A protein surface crowded with both kinds of charge poses a difficult chemical problem. Water already suits it well, so a binder must replace the interactions it displaces while limiting repulsion. This site on bacterial arsenate reductase mixes arginines, lysines and glutamates with exposed loop backbone.

Target sequence: MSTNTLTIWHNPRCSKSRQTLQIIEDSGAEPAIVKYLETPPNAAELKAALSKLGISARDLLRKGEEEYKTLNLANADLSEDALIDAMVAHPKLIERPVVIKGDRAVLGRPPENVNELL

Starting binder, a helical miniprotein of 72 residues: SERLYEEAYEQFQDRIEDEFGDDPELHEEFRRMAERFVRRARREGYEYSEQEVLDEGFRFLAYLRRLARRRQ

Computed backbone of the complex, before any changes:
């Protein structure tokens, strides 16, 4: 049943994403694995994830990506929607892993945060 | 500014992992460059802005790309 399924926005090259997935699988859960760099979220999905995480779009931005600089995302005057649009257009800007279960979400940094959903 | 250096380090450590995988030489070289940068800042008493720290991270990344190419 998909209603209680954990979904992980996963990057296999990221050790924290792998460690988070390992914790989920070790618990006996079988998560829906979304490789968000291949199948990116749309704006509505990203807004929902941010609401469930309880953080702003700015808190989810990866600053070590060139687009953070070239799109001037450090500019504090950019609206929440502008930052979301940037992440939709450039999914590598999205911090990972995001783990979602129903109306709750955590960021797996550290990976042990996912225990809150298990 | 110590928090700033730690956060930037994590951001670029993840970026190096994305780009180069688990390459211990490149990760160690990054660590050494980052430590030298912070030590120089402390000795000079200079407080770098977030953008200046990120810019240095991108310069380190560019160097690592050249190093990786030389090893192929």
């Amino acid at each position: 049943m998909s209603t209680n399924t954990l979904t992980i926005w996963h990057n296999p090259r990221c050790s924290k994403s792998r460690q988070t997935l390992q914790i989920i699988e070790d618990s006996g859960a079988e998560p829906a694995i979304v490789k968000y760099l291949e199948t990116p979220p749309n704006a509505a999905e990203l807004k929902a994830a941010l609401s469930k995480l309880g953080i702003s779009a700015r808190d989810l931005l990866r600053k070590g990506e060139e687009e953070y600089k070239t799109l001037n995302l450090a500019n504090a005057d950019l609206s929440e929607d502008a930052l979301i649009d940037a992440m939709v257009a450039h999914p590598k800007l999205i911090e990972r892993p995001v783990v979602i279960k129903g109306d709750r979400a955590v960021l797996g940094r550290p990976p042990e945060n996912v225990n809150e959903l298990l | 500014s110590e928090r700033l250096y730690e956060e930037a380090y994590e951001q670029f450590q993840d970026r190096i992992e994305d780009e180069f995988g688990d390459d211990p030489e490149l990760h160690e070289e990054f660590r050494r460059m980052a430590e030298r940068f912070v030590r120089r800042a402390r000795r000079e008493g200079y407080e770098y802005s977030e953008q200046e720290v990120l810019d240095e991270g991108f310069r380190f990344l560019a160097y690592l790309r050249r190093l990786a190419r030389r090893r192929q």

All structures and binding effects described here are predicted by computation, and none is measured in a laboratory. Each variant alters the working design, meaning the best binder so far, and is compared with it.

## Variant 1: Asp18 and Gln51

With leucine in place of Asp18 and arginine in place of Gln51, the binder is far inferior by the score. Asp18, on helix 1, forms salt bridges with the target's Arg62 and Arg96 and hydrogen bonds with its Asn11 and Arg13. Gln51, on helix 3, only grazes the target. The variant cannot be placed reliably, plausibly because leucine cannot pair with those arginines, although either change could contribute.

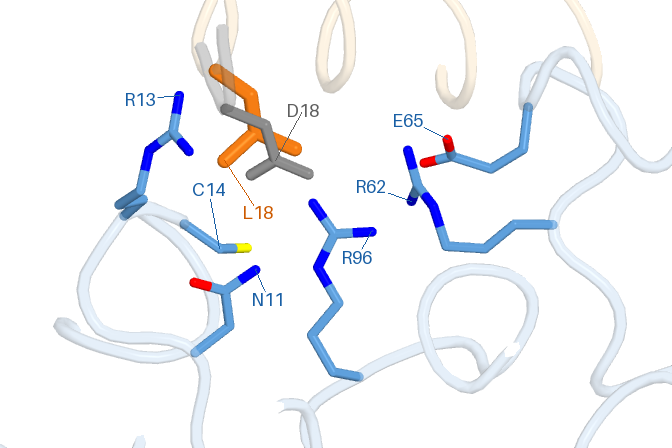
Leucine (orange) in place of Asp18 (gray), with target residues in blue, including Asn11, Arg13, Arg62 and Arg96. Throughout, dashed lines are the polar contacts of just the one model drawn; the text goes by what most predictions agree on, which may be fewer bonds.

## Variant 2: Asp14 and Glu50

Threonine in place of Asp14 and lysine in place of Glu50 give a far inferior score. Asp14 on helix 1 pairs with target Arg109, and Glu50 on helix 3 with target Lys63. No dependable binding geometry emerges, perhaps because one acid is neutralized and the other becomes a positive charge that would repel its former partner.

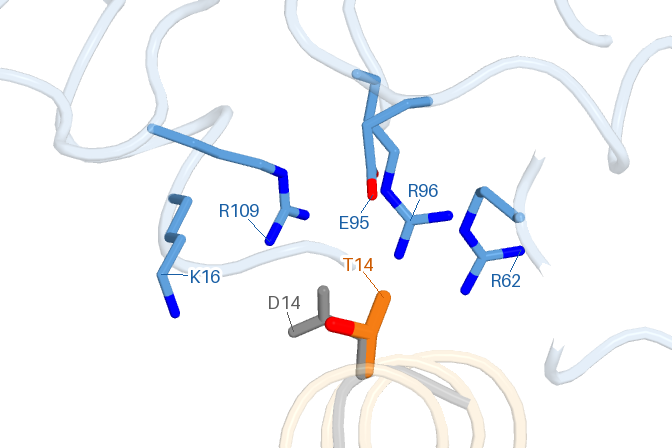
Threonine in place of Asp14, laid onto the earlier design's pose, near target Arg62, Glu95, Arg96 and Arg109.

## Variant 3: Gln13

Tyrosine in place of Gln13 is far inferior by the score. Neither side chain at this helix 1 position touches the target consistently, so the contacts do not explain the loss.

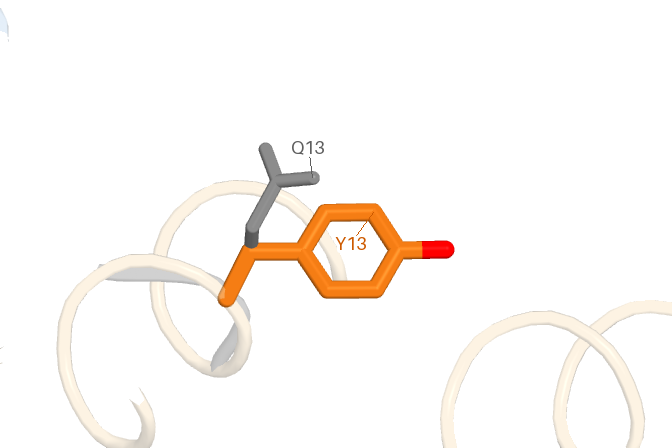
Tyrosine in place of Gln13, with no target residue near enough to draw.

## Variant 4: Gln11 and Phe58

Arginine in place of both Gln11 and Phe58 leaves the design far inferior by the score. Gln11, on helix 1, hydrogen-bonds to the backbone of target Lys63 and Gly64, whereas Arg11 merely brushes that loop. On helix 3, Phe58 lies against target Gly64, Glu65 and Glu66. Arg58 instead meets target Lys69 and hydrogen-bonds to the Lys63 backbone.

Binder Glu10 gains a salt bridge to target Arg109, but losing a well-fitted amide, an aromatic ring or both may outweigh it.

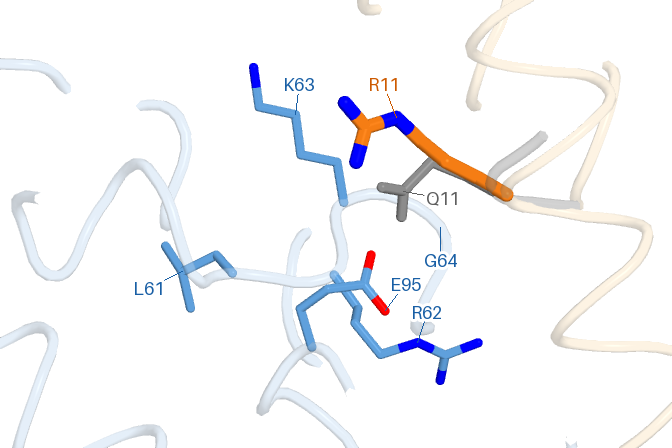
Arginine in place of Gln11, beside target Leu61, Arg62, Lys63 and Gly64.

## Variant 5: Phe58 and Phe60

Tyrosine in place of Phe58, together with methionine in place of Phe60, is superior by the score, and both changes enter the working design. Tyr58 still rests against target Gly64 and Glu66, trades Glu65 for Lys69, and hydrogen-bonds to the Lys63 backbone. Binder Arg15 loses its hydrogen bond to target Gly64 but settles against Gly64 and Glu65.

Position 60, also on helix 3, has no lasting target contact before or after. Keeping a ring while adding a hydroxyl is an attractive explanation, though the two changes are not separated.

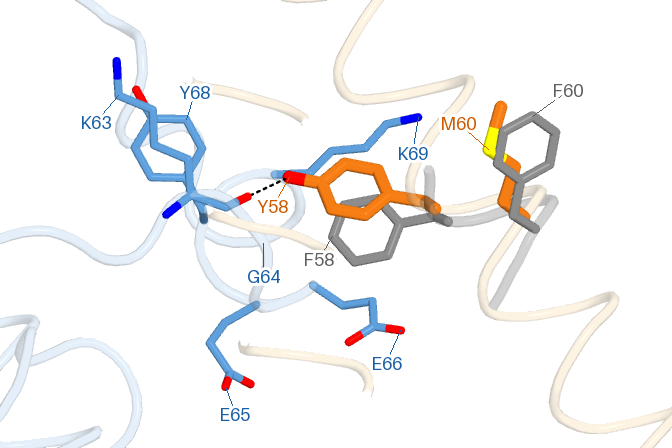
Tyrosine in place of Phe58 and methionine in place of Phe60, with target Lys63, Gly64, Glu66 and Lys69.

## Variant 6: Gln11 and Asp18

The score is far inferior with histidine in place of Gln11 and glycine in place of Asp18. The binder's position becomes uncertain. Histidine may not reproduce glutamine's hydrogen bonds to the target backbone, while glycine removes the carboxylate that pairs with target Arg62 and Arg96. Glycine also tends to destabilize helices.

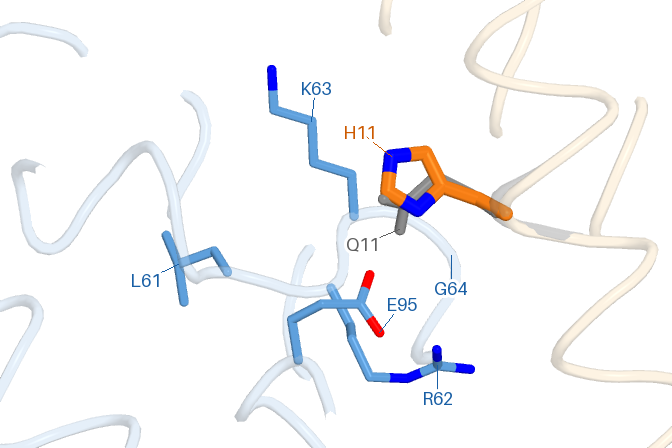
Histidine in place of Gln11, near target Arg62, Lys63 and Gly64.

## Variant 7: Arg15 and Glu50

A binder carrying leucine in place of Arg15 and tyrosine in place of Glu50 is far inferior by the score. Arg15, on helix 1, forms salt bridges with target Glu65 and Glu66, as Glu50 does with target Lys63. Neutral replacements cannot keep these pairs, which may be why no trustworthy complex is predicted.

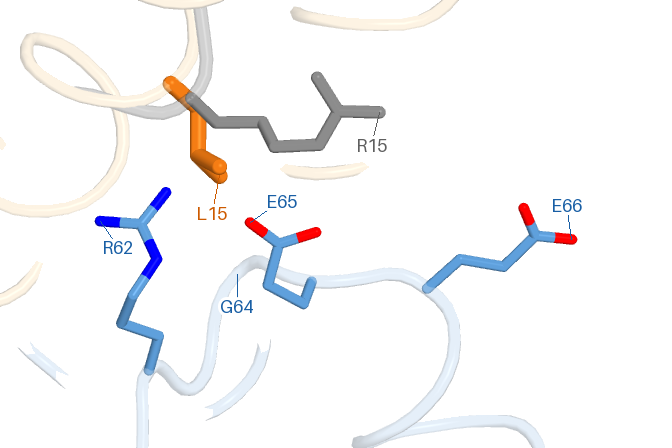
Leucine in place of Arg15, with target Arg62, Gly64, Glu65 and Glu66.

## Variant 8: Asp14

Threonine in place of Asp14, this time alone, is far inferior by the score. The model again finds no reliable placement, so the change is damaging even with Glu50 intact. Asp14 sits near a like charge, target Glu95, yet its salt bridge to target Arg109 appears worth that cost. Threonine's branched side chain may also suit the helix poorly.

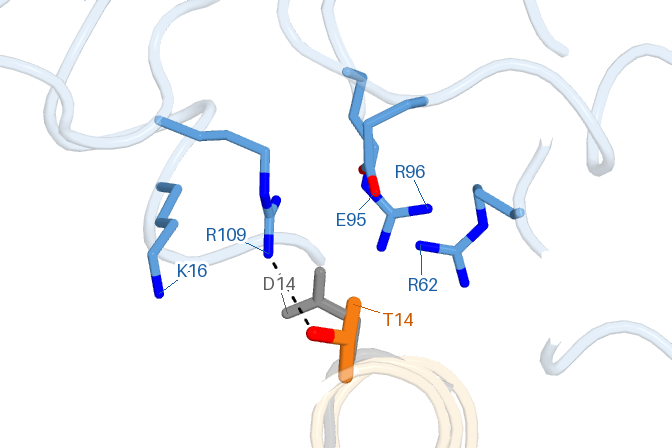
Threonine in place of Asp14, among target Lys16, Arg62, Glu95, Arg96 and Arg109.

## Variant 9: Arg15 and Glu17

Glutamine in place of Arg15 and alanine in place of Glu17 prove far inferior by the score. Gln15 stays against target Gly64 and hydrogen-bonds to Arg62, but the salt bridges to Glu65 and Glu66 disappear. Glu17, also on helix 1, nestles against target Cys14 and Ser15, hydrogen-bonding to the serine's backbone and side chain. Ala17 only skims target Arg13. Either set of lost polar contacts could account for the drop.

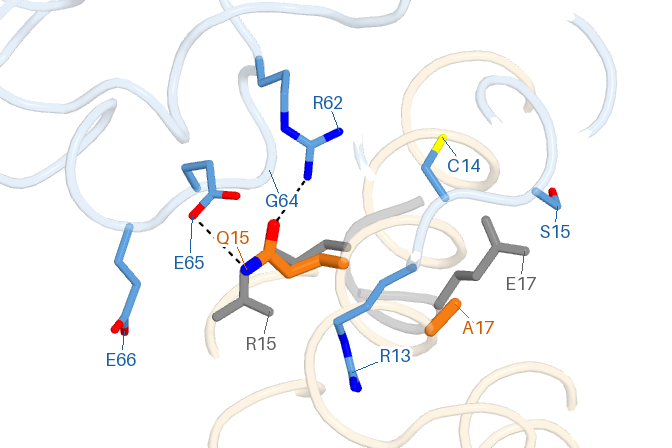
Glutamine in place of Arg15 and alanine in place of Glu17, with target Cys14, Ser15, Glu65 and Glu66.

## Variant 10: Leu54 and Arg65

Methionine in place of Leu54 and glutamate in place of Arg65, both on helix 3, make the score far inferior. Leu54 touches target Lys63 and Tyr68, while methionine keeps only Lys63. Reversing the charge at binder position 65 removes its salt bridge to target Glu66. A new pair between binder Asp22 and target Arg18 apparently cannot compensate.

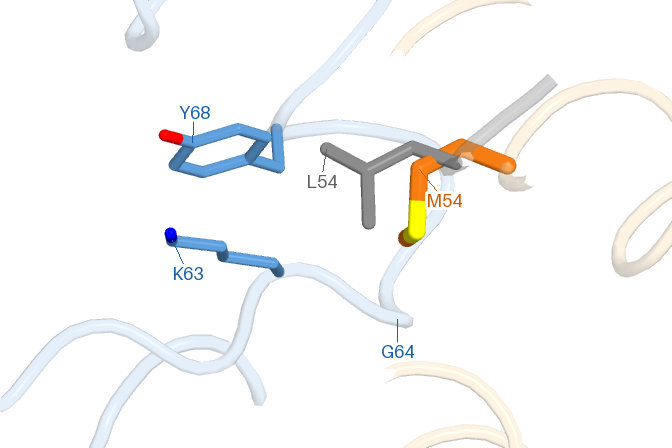
Methionine in place of Leu54, beside target Lys63, Gly64 and Tyr68.

## Variant 11: Glu17 and Phe20

With isoleucine in place of Glu17 and leucine in place of Phe20, the result is far inferior by the score. No convincing arrangement of the two proteins is found. Phe20, on helix 1, has only a glancing contact with target Arg13, so suspicion falls on losing Glu17's hydrogen bonds to target Ser15. An effect of Leu20 on the binder's fold remains possible.

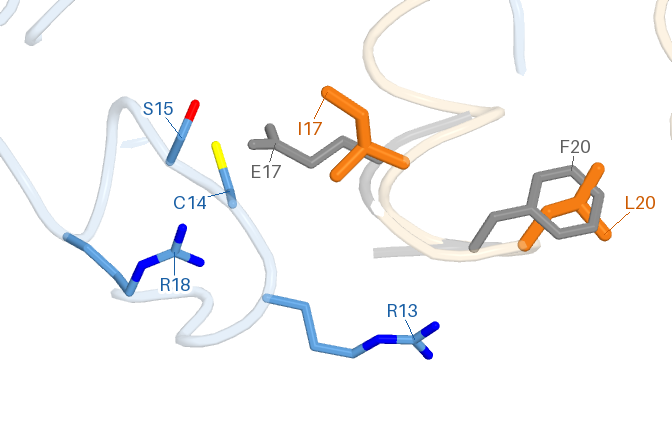
Isoleucine in place of Glu17 and leucine in place of Phe20, near target Arg13, Cys14, Ser15 and Arg18.

## Variant 12: Ile16

Valine in place of Ile16 is superior by the score and joins the working design. Neither residue holds a contact with the target. Nearby on helix 1, Arg15 regains its hydrogen bond to the backbone of target Gly64, although Glu19 approaches the like-charged target Glu66. A side chain smaller by one carbon may let the helix sit a little differently.

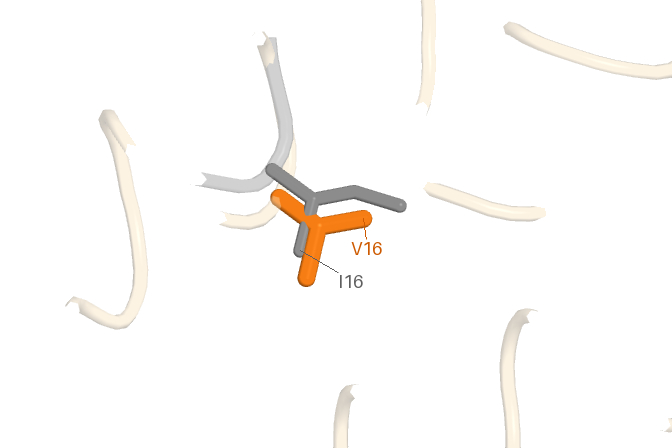
Valine in place of Ile16, with no target residue close enough to show.

## Variant 13: Tyr46 and Leu67

Arginine in place of Tyr46 and lysine in place of Leu67 yield a superior score, and both are carried forward. Position 46 lies in a loop and position 67 on helix 3. Neither engages the target steadily before or after, leaving the gain unexplained by contacts.

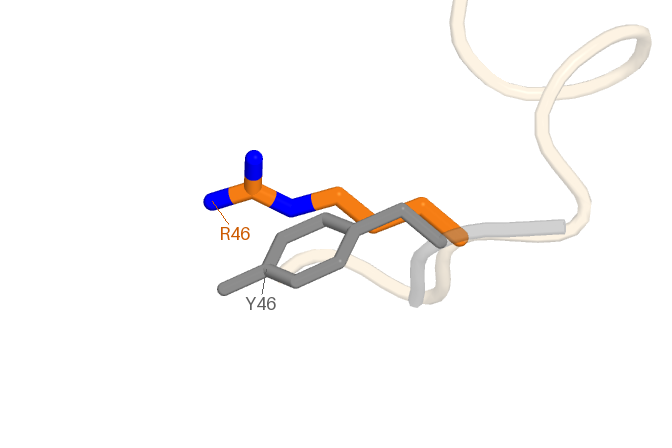
Arginine in place of Tyr46, with no target residue within drawing range.

## Variant 14: Asp18 and Tyr58

The design is inferior by the score with threonine in place of Asp18 and leucine in place of Tyr58. Thr18 keeps the backbone hydrogen bond to target Arg13 and touches Cys14, but gives up the salt bridges to Arg62 and Arg96. Binder Asp14 picks up both arginines, possibly softening the loss. Leu58 still meets target Glu66 and Lys69 but loses the Gly64 contact and the hydrogen bond to Lys63. Both changes may contribute.

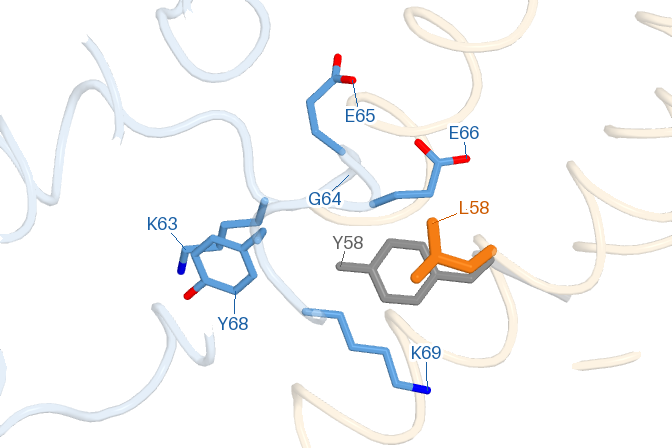
Leucine in place of Tyr58, with target Lys63, Gly64, Glu66 and Lys69.

## Variant 15: Glu17

By the score, valine in place of Glu17 is far inferior. The contacts with target Cys14 and Ser15 vanish, and new salt bridges from binder Asp14 to target Arg62 and Arg96 do not rescue the design. This isolated change suggests that the position needs reach and a hydrogen-bond acceptor, which alanine and isoleucine also lack.

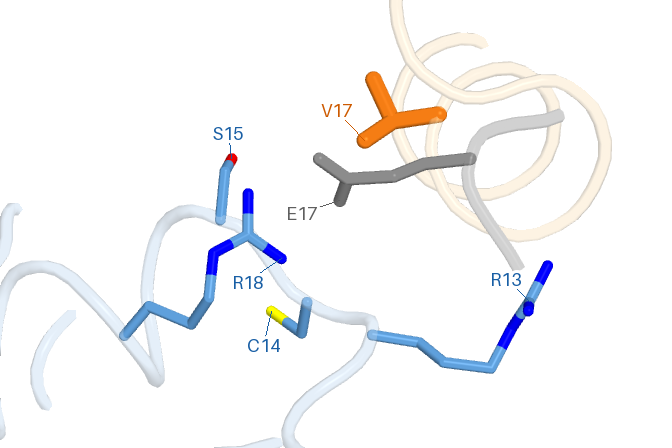
Valine in place of Glu17, near target Arg13, Cys14, Ser15 and Arg18.

## Variant 16: Leu54

Tyrosine in place of Leu54 gives an inferior score. The ring touches target Lys63 and Gly64 but, like methionine, misses Tyr68. Binder Gln11 and Glu50 also lose their close packing with target Lys63, suggesting that the extra bulk disturbs the neighboring fit.

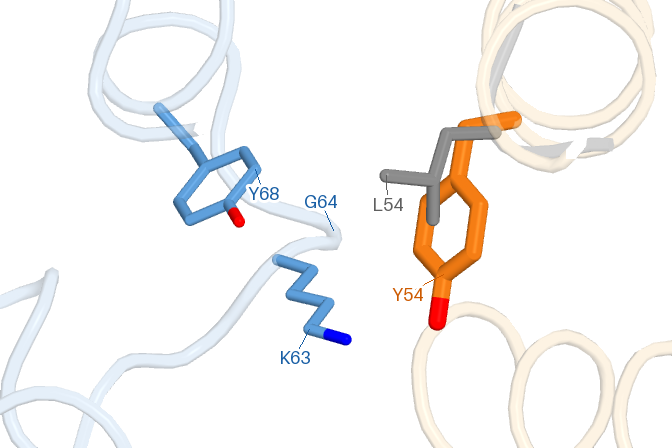
Tyrosine in place of Leu54, beside target Lys63, Gly64 and Tyr68.

## The resulting design

The best design is variant 13, which carries Val16, Arg46, Tyr58, Met60 and Lys67. It is far superior to the start by the score, and its interface is predicted with confidence.

Final sequence: SERLYEEAYEQFQDRVEDEFGDDPELHEEFRRMAERFVRRARREGREYSEQEVLDEGYRMLAYLRRKARRRQ

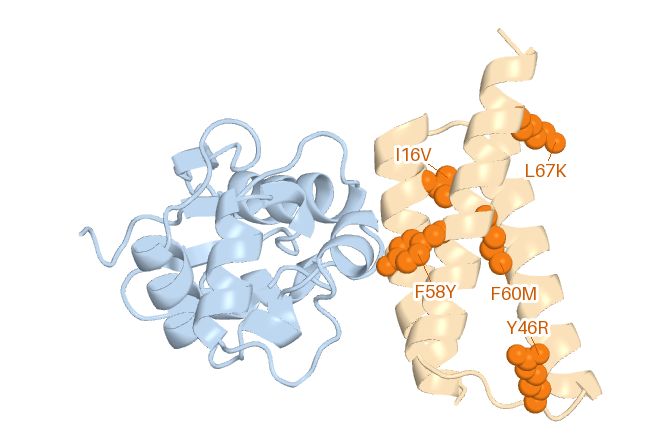
The final complex, with the target pale blue, the binder pale orange and side chains that differ from the start as orange spheres.

The predictions favor a binder that answers this site's charges locally. On helix 1, that means an acid at 14 for target Arg109, an acid at 18 for target Arg62 and Arg96, and arginine at 15 for target Glu65 and Glu66. Glutamate at 17 reaches target Ser15, and glutamine at 11 bonds to the backbone of target Lys63 and Gly64. The evidence is clearest for Asp14 and Glu17, each changed alone.

On helix 3, the predictions favor leucine at 54 against target Lys63 and Tyr68. With less certainty, since these positions change only alongside others, they favor tyrosine at 58, an acid at 50 for target Lys63 and arginine at 65 for target Glu66.

They argue against neutralizing or reversing paired charges, putting nonpolar residues at 17, enlarging residue 54 or placing tyrosine at 13. Positions without steady target contacts also deserve attention, because changes there move predicted binding in both directions.